Researcher: How does an antibody grip a site where flexible, charged lysines and arginine lie among aromatic rings and polar amides, mostly on strands? Covering the rings also takes water from their polar neighbours, which then need partners. The target comes from human RNA-binding protein 12 (RBM12).

Its sequence is: FCVYLKGLPFEAENKHVIDFFKKLDIVEDSIYIAYGPNGKATGEGFVEFRNEADYKAALCRHKQYMGNRFIQVHPITK

The starting antibody Fv is: VH: QVQLVQSGAEVKKPGASVKVSCKASGYTFTSYYMNWVRQAPRQGLEWMGMIQPSEGETRYAQKFKDRVTMTRDTSTSTVYMELSSLRSEDTAVYYCARSGMDTNDWYFDYWGQGTLVTVSS VL: DIVMTQTPLSLSVTPGQPASISCRSSESLLMTDDETYFYWYLHKPGQPPQLLIYLGSNRASGVPDRFSGSGSGTDFTLKISRVEAEDVGVYYCMQSLELPYTFGGGTKVEIK

Computed backbone of the complex, before any changes:
Amino acid sequence: FCVYLKGLPFEAENKHVIDFFKKLDIVEDSIYIAYGPNGKATGEGFVEFRNEADYKAALCRHKQYMGNRFIQVHPITK
Amino acid sequence: QVQLVQSGAEVKKPGASVKVSCKASGYTFTSYYMNWVRQAPRQGLEWMGMIQPSEGETRYAQKFKDRVTMTRDTSTSTVYMELSSLRSEDTAVYYCARSGMDTNDWYFDYWGQGTLVTVSS
Amino acid sequence: DIVMTQTPLSLSVTPGQPASISCRSSESLLMTDDETYFYWYLHKPGQPPQLLIYLGSNRASGVPDRFSGSGSGTDFTLKISRVEAEDVGVYYCMQSLELPYTFGGGTKVEIK
């Protein structure tokens, strides 16, 4: 039960992802924030949820704000 | 038939507060952000903030953060914007405007008719 | 805050002639979803603002095809191929990439 994140602020850290998905049962060790070839953040990331109910709730947070940036939350299919 | 109907014009003295309402109809009220945008005489458009009607979460422009309060009543599909400690510079037309949450509509597709607030001694 | 700079401040146009309005943002408005969070509005006297162009270049519903938006990253242009009397008003660009949403200073379009 993984989601793909777009629009993360340059300063995004794991704690910001945890707060964005507060009240949901996330797999904290699964949080990934992408960096580009030059080591700078790309604005993309991933996170896994422990159950389907929290995964579906996470998708409903699409376009809510982390700081001054809205976050896109997309389903991942294998 | 999306419609945003705002409360009528107001005349206020400096230091007072004003509360402008915006009643929404013709769509699912909780599916869209409600924004407030103002225009002072001979000035441009200025975004003041927004409210998410389902949970009541607000985001304010830093300039207004200490003086503005936005609320909603989901039972009447109405949003309120209250601006306190009014100054003459707050004389403006205040618009409500919706923007999308579920449909990728990050623009203001429907606007209220505007509410003139005049602040004068 | 992302600063939006419009030019010119005003434009006086003979009916039927083209018009062009420029807007520059202080930061790129292209997001990682490959969309550009940039918009044009027209504010006619006595009416609320109306959307003309969304996400860089898309015409809003009911907007005549004489209006076209173009540009990339930080530099954007609104073109009116043949200005009509009903096009009079103040044109504003806007960005929605980052809070606070910010508008350009406006371009007043008048008929000669």
């Amino acid at each position: 039960f993984c989601v793909y994140l777009k629009g993360l602020p340059f300063e995004a850290e794991n704690k910001h992802v945890i707060d964005f998905f507060k009240k949901l049962d996330i797999v904290e060790d699964s949080i990934y924030i992408a960096y580009g070839p030059n080591g700078k953040a790309t604005g993309e990331g991933f996170v896994e949820f422990r159950n389907e109910a929290d995964y579906k709730a996470a998708l409903c947070r699409h376009k809510q704000y982390m700081g001054n940036r809205f976050i896109q939350v997309h389903p991942i299919t294998k | 038939q999306v419609q945003l109907v705002q409360s009528g014009a107001e005349v206020k003295k400096p230091g007072a507060s004003v509360k402008v309402s915006c009643k929404a109809s013709g769509y699912t009220f909780t599916s869209y952000y409600m924004n407030w945008v103002r225009q002072a005489p001979r000035q441009g458009l200025e975004w003041m903030g927004m409210i998410q009607p389902s949970e009541g979460e607000t985001r304010y422009a830093q300039k207004f953060k200490d003086r503005v309060t936005m609320t909603r009543d989901t039972s009447t599909s109405t949003v309120y914007m209250e601006l306190s400690s009014l100054r003459s510079e707050d004389t403006a037309v205040y618009y409500c405007a919706r923007s999308g949450m579920d449909t990728n509509d990050w623009y203001f597709d429907y606007w209220g008719q505007g509410t003139l607030v005049t602040v004068s001694s | 805050d992302i600063v939006m700079t419009q030019t010119p401040l005003s434009l006086s146009v003979t009916p039927g002639q083209p018009a062009s309005i420029s807007c520059r943002s202080s930061e790129s408005l292209l997001m990682t979803d490959d969309e550009t969070y940039f918009y044009w509005y027209l504010h006619k006297p006595g009416q609320p603002p109306q959307l003309l162009i969304y996400l860089g270049s898309n015409r809003a519903s009911g907007v005549p095809d004489r209006f076209s938006g173009s540009g990339s990253g930080t530099d954007f242009t609104l073109k009116i191929s043949r200005v009509e009397a009903e096009d009079v008003g103040v044109y504003y660009c806007m960005q929605s990439l980052e809070l606070p949403y910010t508008f350009g200073g406006g371009t007043k379009v008048e008929i000669k």

Modeller: The structures and binding effects here are model predictions, so experiments might show something different. Numbering runs sequentially along each chain and follows no antibody scheme.

Researcher: What do light-chain M31->Q and Y37->L do in CDR-L1?

Modeller: The starting antibody has no reliable placement on the target, so neither old residue has assignable contacts. Predicted binding is essentially unchanged. The placement stays uncertain, and the start remains the parent sequence, the best so far, on which each mutant is built.

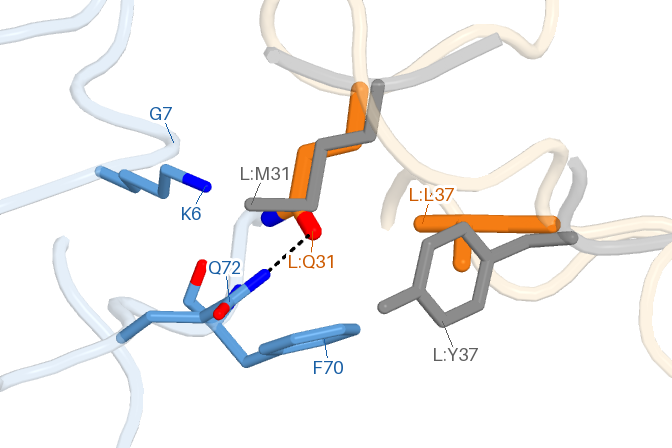
Light-chain M31->Q and Y37->L near target K6, G7, F70 and Q72, with old side chains gray, new ones orange and target residues blue. Only one of the repeated predictions is pictured each time, with dashes for its possible hydrogen bonds; the discussion ignores those that don't recur across predictions.

Researcher: And heavy-chain Q52->H in CDR-H2, with light-chain T32->Y in CDR-L1?

Modeller: Again the old contacts are unknown. This mutant ranks worse, and with no dependable pose there is no structural explanation.

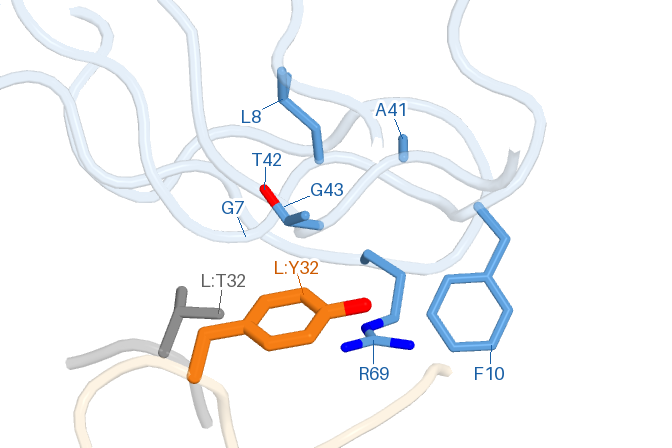
Light-chain T32->Y with nearby target residues including G7, F10 and R69.

Researcher: What about light-chain M31->F, together with L97->I in CDR-L3?

Modeller: Neither old residue has a defined partner. The pair is predicted to bind better and enters the parent sequence. A credible pose appears, with light-chain F31 resting against target G7, F70 and Q72, while light-chain I97 only grazes target N68, R69 and F70. A flat ring plausibly suits the exposed backbone at a glycine beside another ring, though the two swaps are not separated.

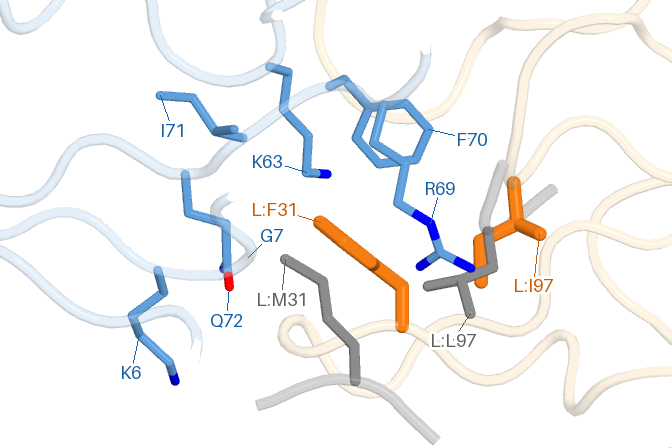
Light-chain M31->F and L97->I with target residues including G7, R69, F70 and Q72.

Researcher: What happens with light-chain T32->S?

Modeller: The threonine hydrogen-bonds to target Q72. Predicted affinity falls sharply, so threonine stays. The mutant cannot be placed with confidence. Serine keeps the hydroxyl, which suggests that threonine's methyl group helps to orient it or to shape the loop.

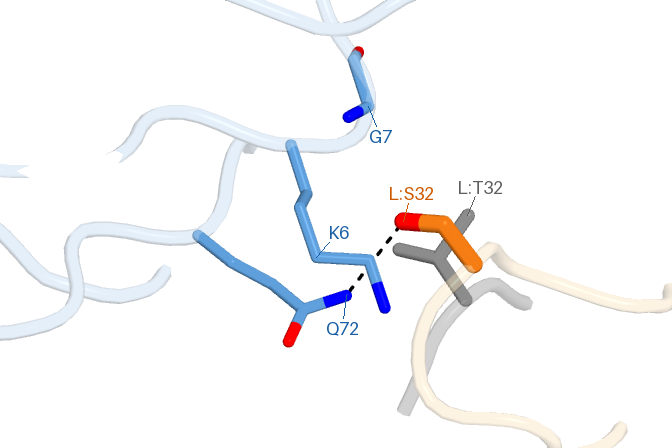
Light-chain T32->S beside target K6, G7 and Q72.

Researcher: How about heavy-chain W106->H in CDR-H3, with light-chain Y37->M?

Modeller: The tryptophan lies against target K63, Y65 and F70, and the tyrosine hydrogen-bonds to K63 and touches F70. These swaps are predicted to destabilize the complex and are dropped. Histidine keeps contact with both target rings and hydrogen-bonds to Y65, while methionine touches only F70. Target K63 finds other heavy-chain partners but loses its salt bridge to light-chain D33, and light-chain T32 lets go of target Q72. The disrupted polar network may outweigh the gains.

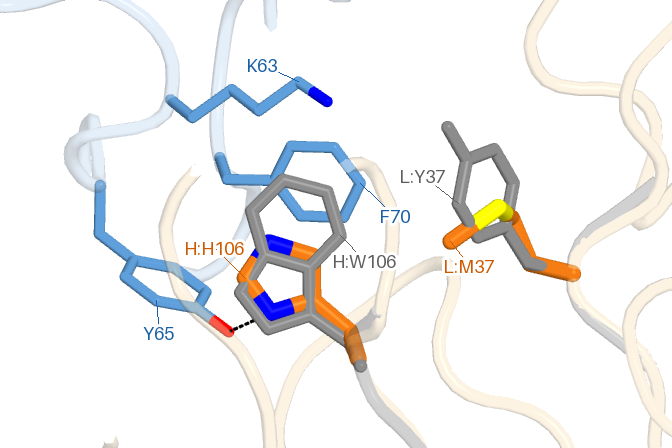
Heavy-chain W106->H and light-chain Y37->M near target K63, Y65 and F70, with the old binder laid onto the new pose.

Researcher: And heavy-chain M101->W with W106->Y, both in CDR-H3?

Modeller: The methionine only brushes target K63, while the tryptophan covers K63, Y65 and F70. Predicted binding is improved, and both swaps carry forward. Heavy-chain Y106 still meets the two target rings and adds a hydrogen bond to the K63 backbone, whereas heavy-chain W101 has no consistent contact in this model. The light-chain T32 backbone gains bonds to target K6 and Q72, and heavy-chain N104 loses one to target K63. Tyrosine's combination of ring and hydroxyl is a plausible reason, but the result belongs to the pair.

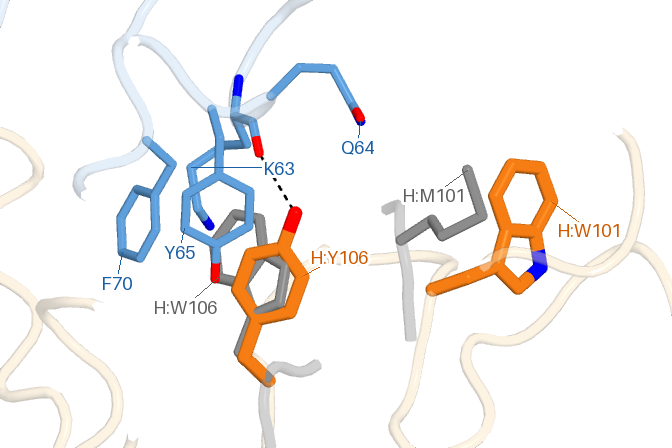
Heavy-chain W106->Y and M101->W with target K63, Q64, Y65 and F70.

Researcher: What does heavy-chain N104->A do in that loop?

Modeller: The asparagine leans on target K63 and bonds to it through its own backbone. The mutant ranks far worse and is set aside. Alanine makes no lasting contact. New interactions appear, including a salt bridge from heavy-chain E55 to target K23, but light-chain T32 and D33 lose their bonds to target Q72 and K63, respectively. Such scattered changes suggest that an altered loop shifts the whole antibody.

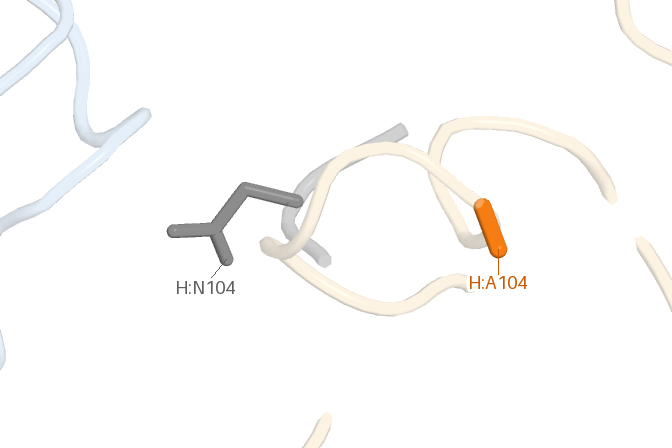
Heavy-chain N104->A, with the old binder laid onto the new pose and no target residue close enough to draw.

Researcher: And heavy-chain R59->I in CDR-H2?

Modeller: The arginine lies along target Y65 and hydrogen-bonds to the G67 backbone. This mutant is predicted to bind much worse, so arginine stays. No reliable pose remains, probably because short, branched isoleucine offers neither the reach nor a side-chain donor.

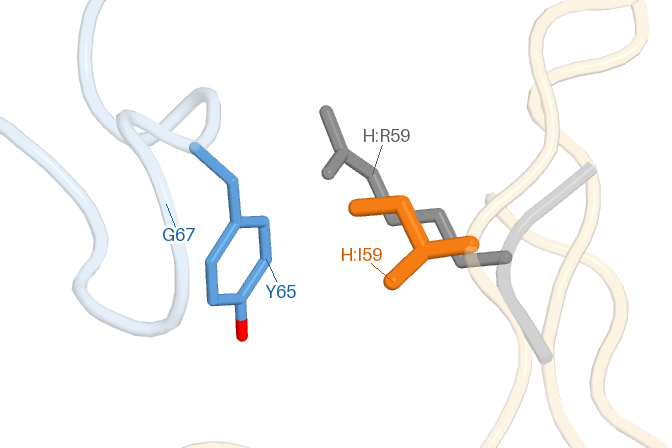
Heavy-chain R59->I beside target Y65 and G67.

Researcher: What about light-chain I97->W?

Modeller: The isoleucine just skims target N68, R69 and F70. The mutant ranks about the same, and the parent sequence stands. Tryptophan presses against target R69 and bonds to it through the backbone. Other contacts form too, but light-chain E98 loses its salt bridge to R69, and light-chain T32 loses its backbone bonds. Gains and losses seem to cancel.

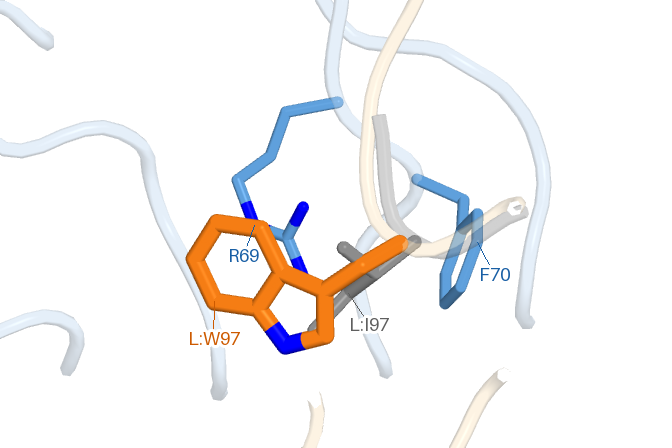
Light-chain I97->W beside target R69 and F70.

Researcher: How does heavy-chain Y106->W fare with light-chain Y37->M?

Modeller: Both tyrosines hydrogen-bond to target K63 and touch F70, and the heavy-chain one also meets Y65. Predicted binding is greatly reduced, so both tyrosines remain. The mutant has no trustworthy pose. Removing both hydroxyls may leave target K63 poorly anchored, though neither swap can be blamed alone.

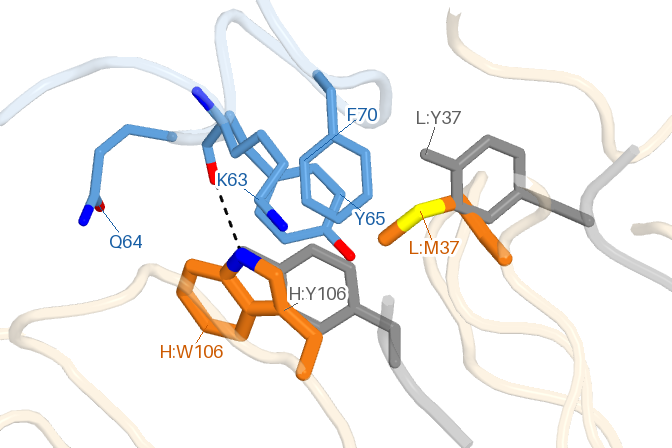
Heavy-chain Y106->W and light-chain Y37->M with target K63, Q64, Y65 and F70.

Researcher: And heavy-chain N104->G?

Modeller: In the parent sequence, the asparagine touches target K63 and makes a backbone hydrogen bond to it. Predicted affinity rises, and the swap is kept. Glycine preserves that bond, although the light-chain T32 backbone loses its bond to target Q72. Contacts alone do not explain the gain. Glycine, and to a lesser degree asparagine, can adopt backbone angles that alanine disfavors, so an unusual turn here would fit all three residues.

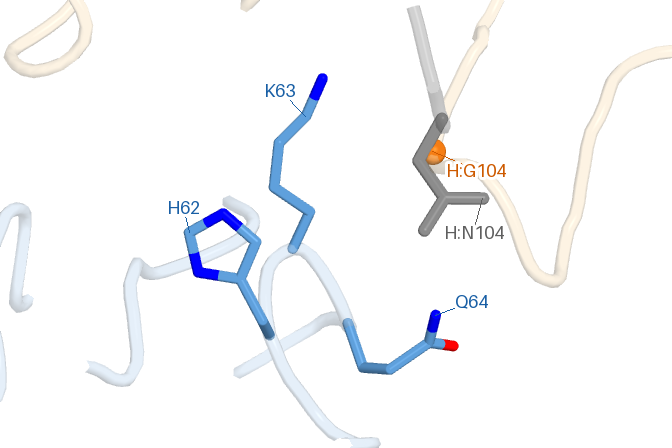
Heavy-chain N104->G near target H62, K63 and Q64.

Researcher: What does light-chain E98->Q do in CDR-L3?

Modeller: The glutamate sits against target R69 in a salt bridge. Predicted binding is about unchanged, and the parent sequence keeps glutamate. Glutamine holds the same partner with a hydrogen bond, so the charge itself appears to add little.

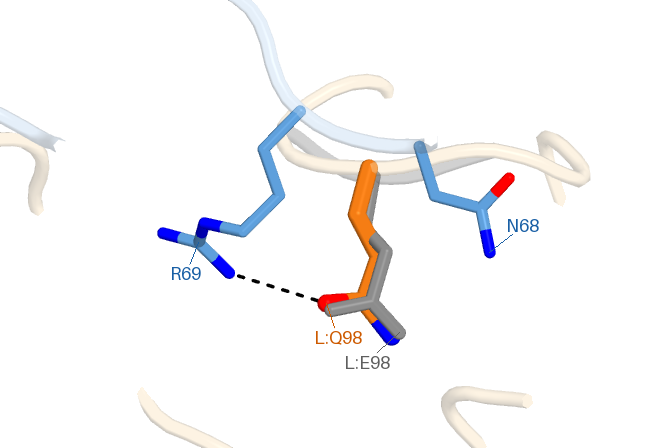
Light-chain E98->Q beside target N68 and R69.

Researcher: What about heavy-chain E55->W in CDR-H2, with heavy-chain Y106->F?

Modeller: The glutamate hardly reaches target K23, while the tyrosine bonds to the target K63 backbone and rests on Y65 and F70. The mutant ranks worse, and both swaps are discarded. Tryptophan finds no stable partner, and phenylalanine touches target K63, Y65 and F70 without the hydrogen bond. Heavy-chain R59 gains a bond to the target Y65 backbone, but light-chain Y37 stops leaning on target K63. The missing hydroxyl may matter, though either swap could contribute.

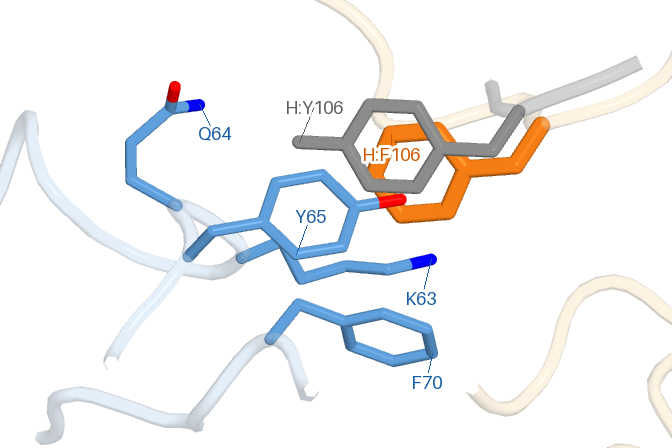
Heavy-chain Y106->F with target K63, Q64, Y65 and F70.

Researcher: And light-chain L99->H in CDR-L3?

Modeller: The leucine nestles against target Y65 and N68, with a backbone-to-backbone hydrogen bond to N68. The swap is predicted to destabilize the complex severely and is not kept. Histidine retains all those contacts, and light-chain T32 regains a backbone bond to target Q72, so the contacts do not account for the drop. Burying a more polar side chain may be costly here.

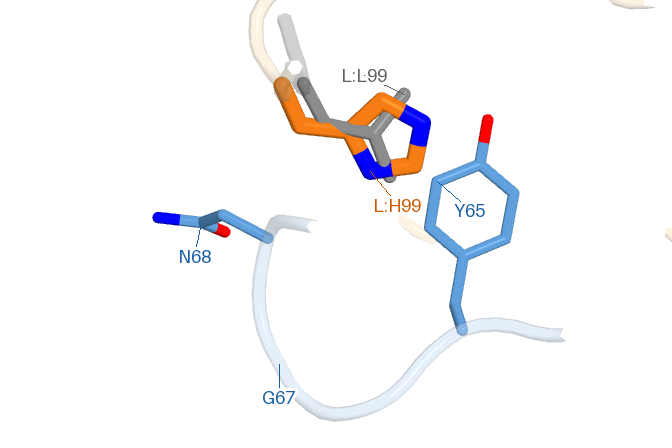
Light-chain L99->H beside target Y65, G67 and N68.

Researcher: Which design ranks best overall?

Modeller: The one carrying light-chain M31->F and L97->I with heavy-chain M101->W, N104->G and W106->Y. It ranks far better than the start, and its interface is confidently predicted.

Its sequence is: VH: QVQLVQSGAEVKKPGASVKVSCKASGYTFTSYYMNWVRQAPRQGLEWMGMIQPSEGETRYAQKFKDRVTMTRDTSTSTVYMELSSLRSEDTAVYYCARSGWDTGDYYFDYWGQGTLVTVSS VL: DIVMTQTPLSLSVTPGQPASISCRSSESLLFTDDETYFYWYLHKPGQPPQLLIYLGSNRASGVPDRFSGSGSGTDFTLKISRVEAEDVGVYYCMQSIELPYTFGGGTKVEIK

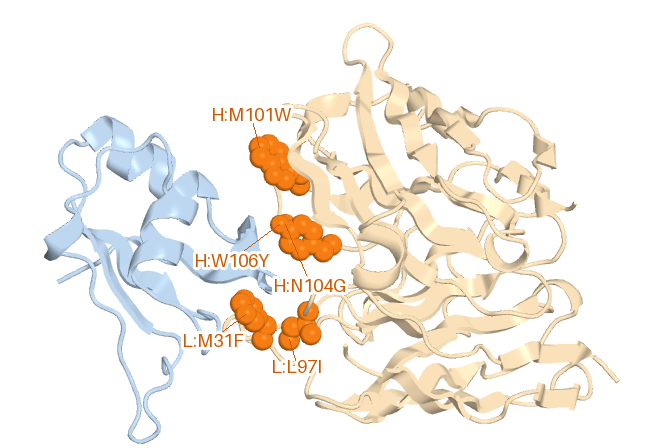
The whole final complex, with the target pale blue, the binder pale orange and side chains that differ from the start as orange spheres.

Researcher: So what does this target want from a binder?

Modeller: The predictions favor covering target Y65 and F70 while hydrogen-bonding to their neighbours. Around F70, that means a ring at light-chain 31 and tyrosines at light-chain 37 and heavy-chain 106, which also bond to target K63, though these preferences come from paired swaps. Around target Y65, they favor arginine's reach and donors at heavy-chain 59 and nonpolar leucine at light-chain 99. Threonine at light-chain 32 holds target Q72, and glycine suits heavy-chain 104. Light-chain 97 and 98 appear more tolerant. The single swaps to avoid, each with a large predicted cost, are serine at light-chain 32, histidine at light-chain 99, isoleucine at heavy-chain 59 and alanine at heavy-chain 104.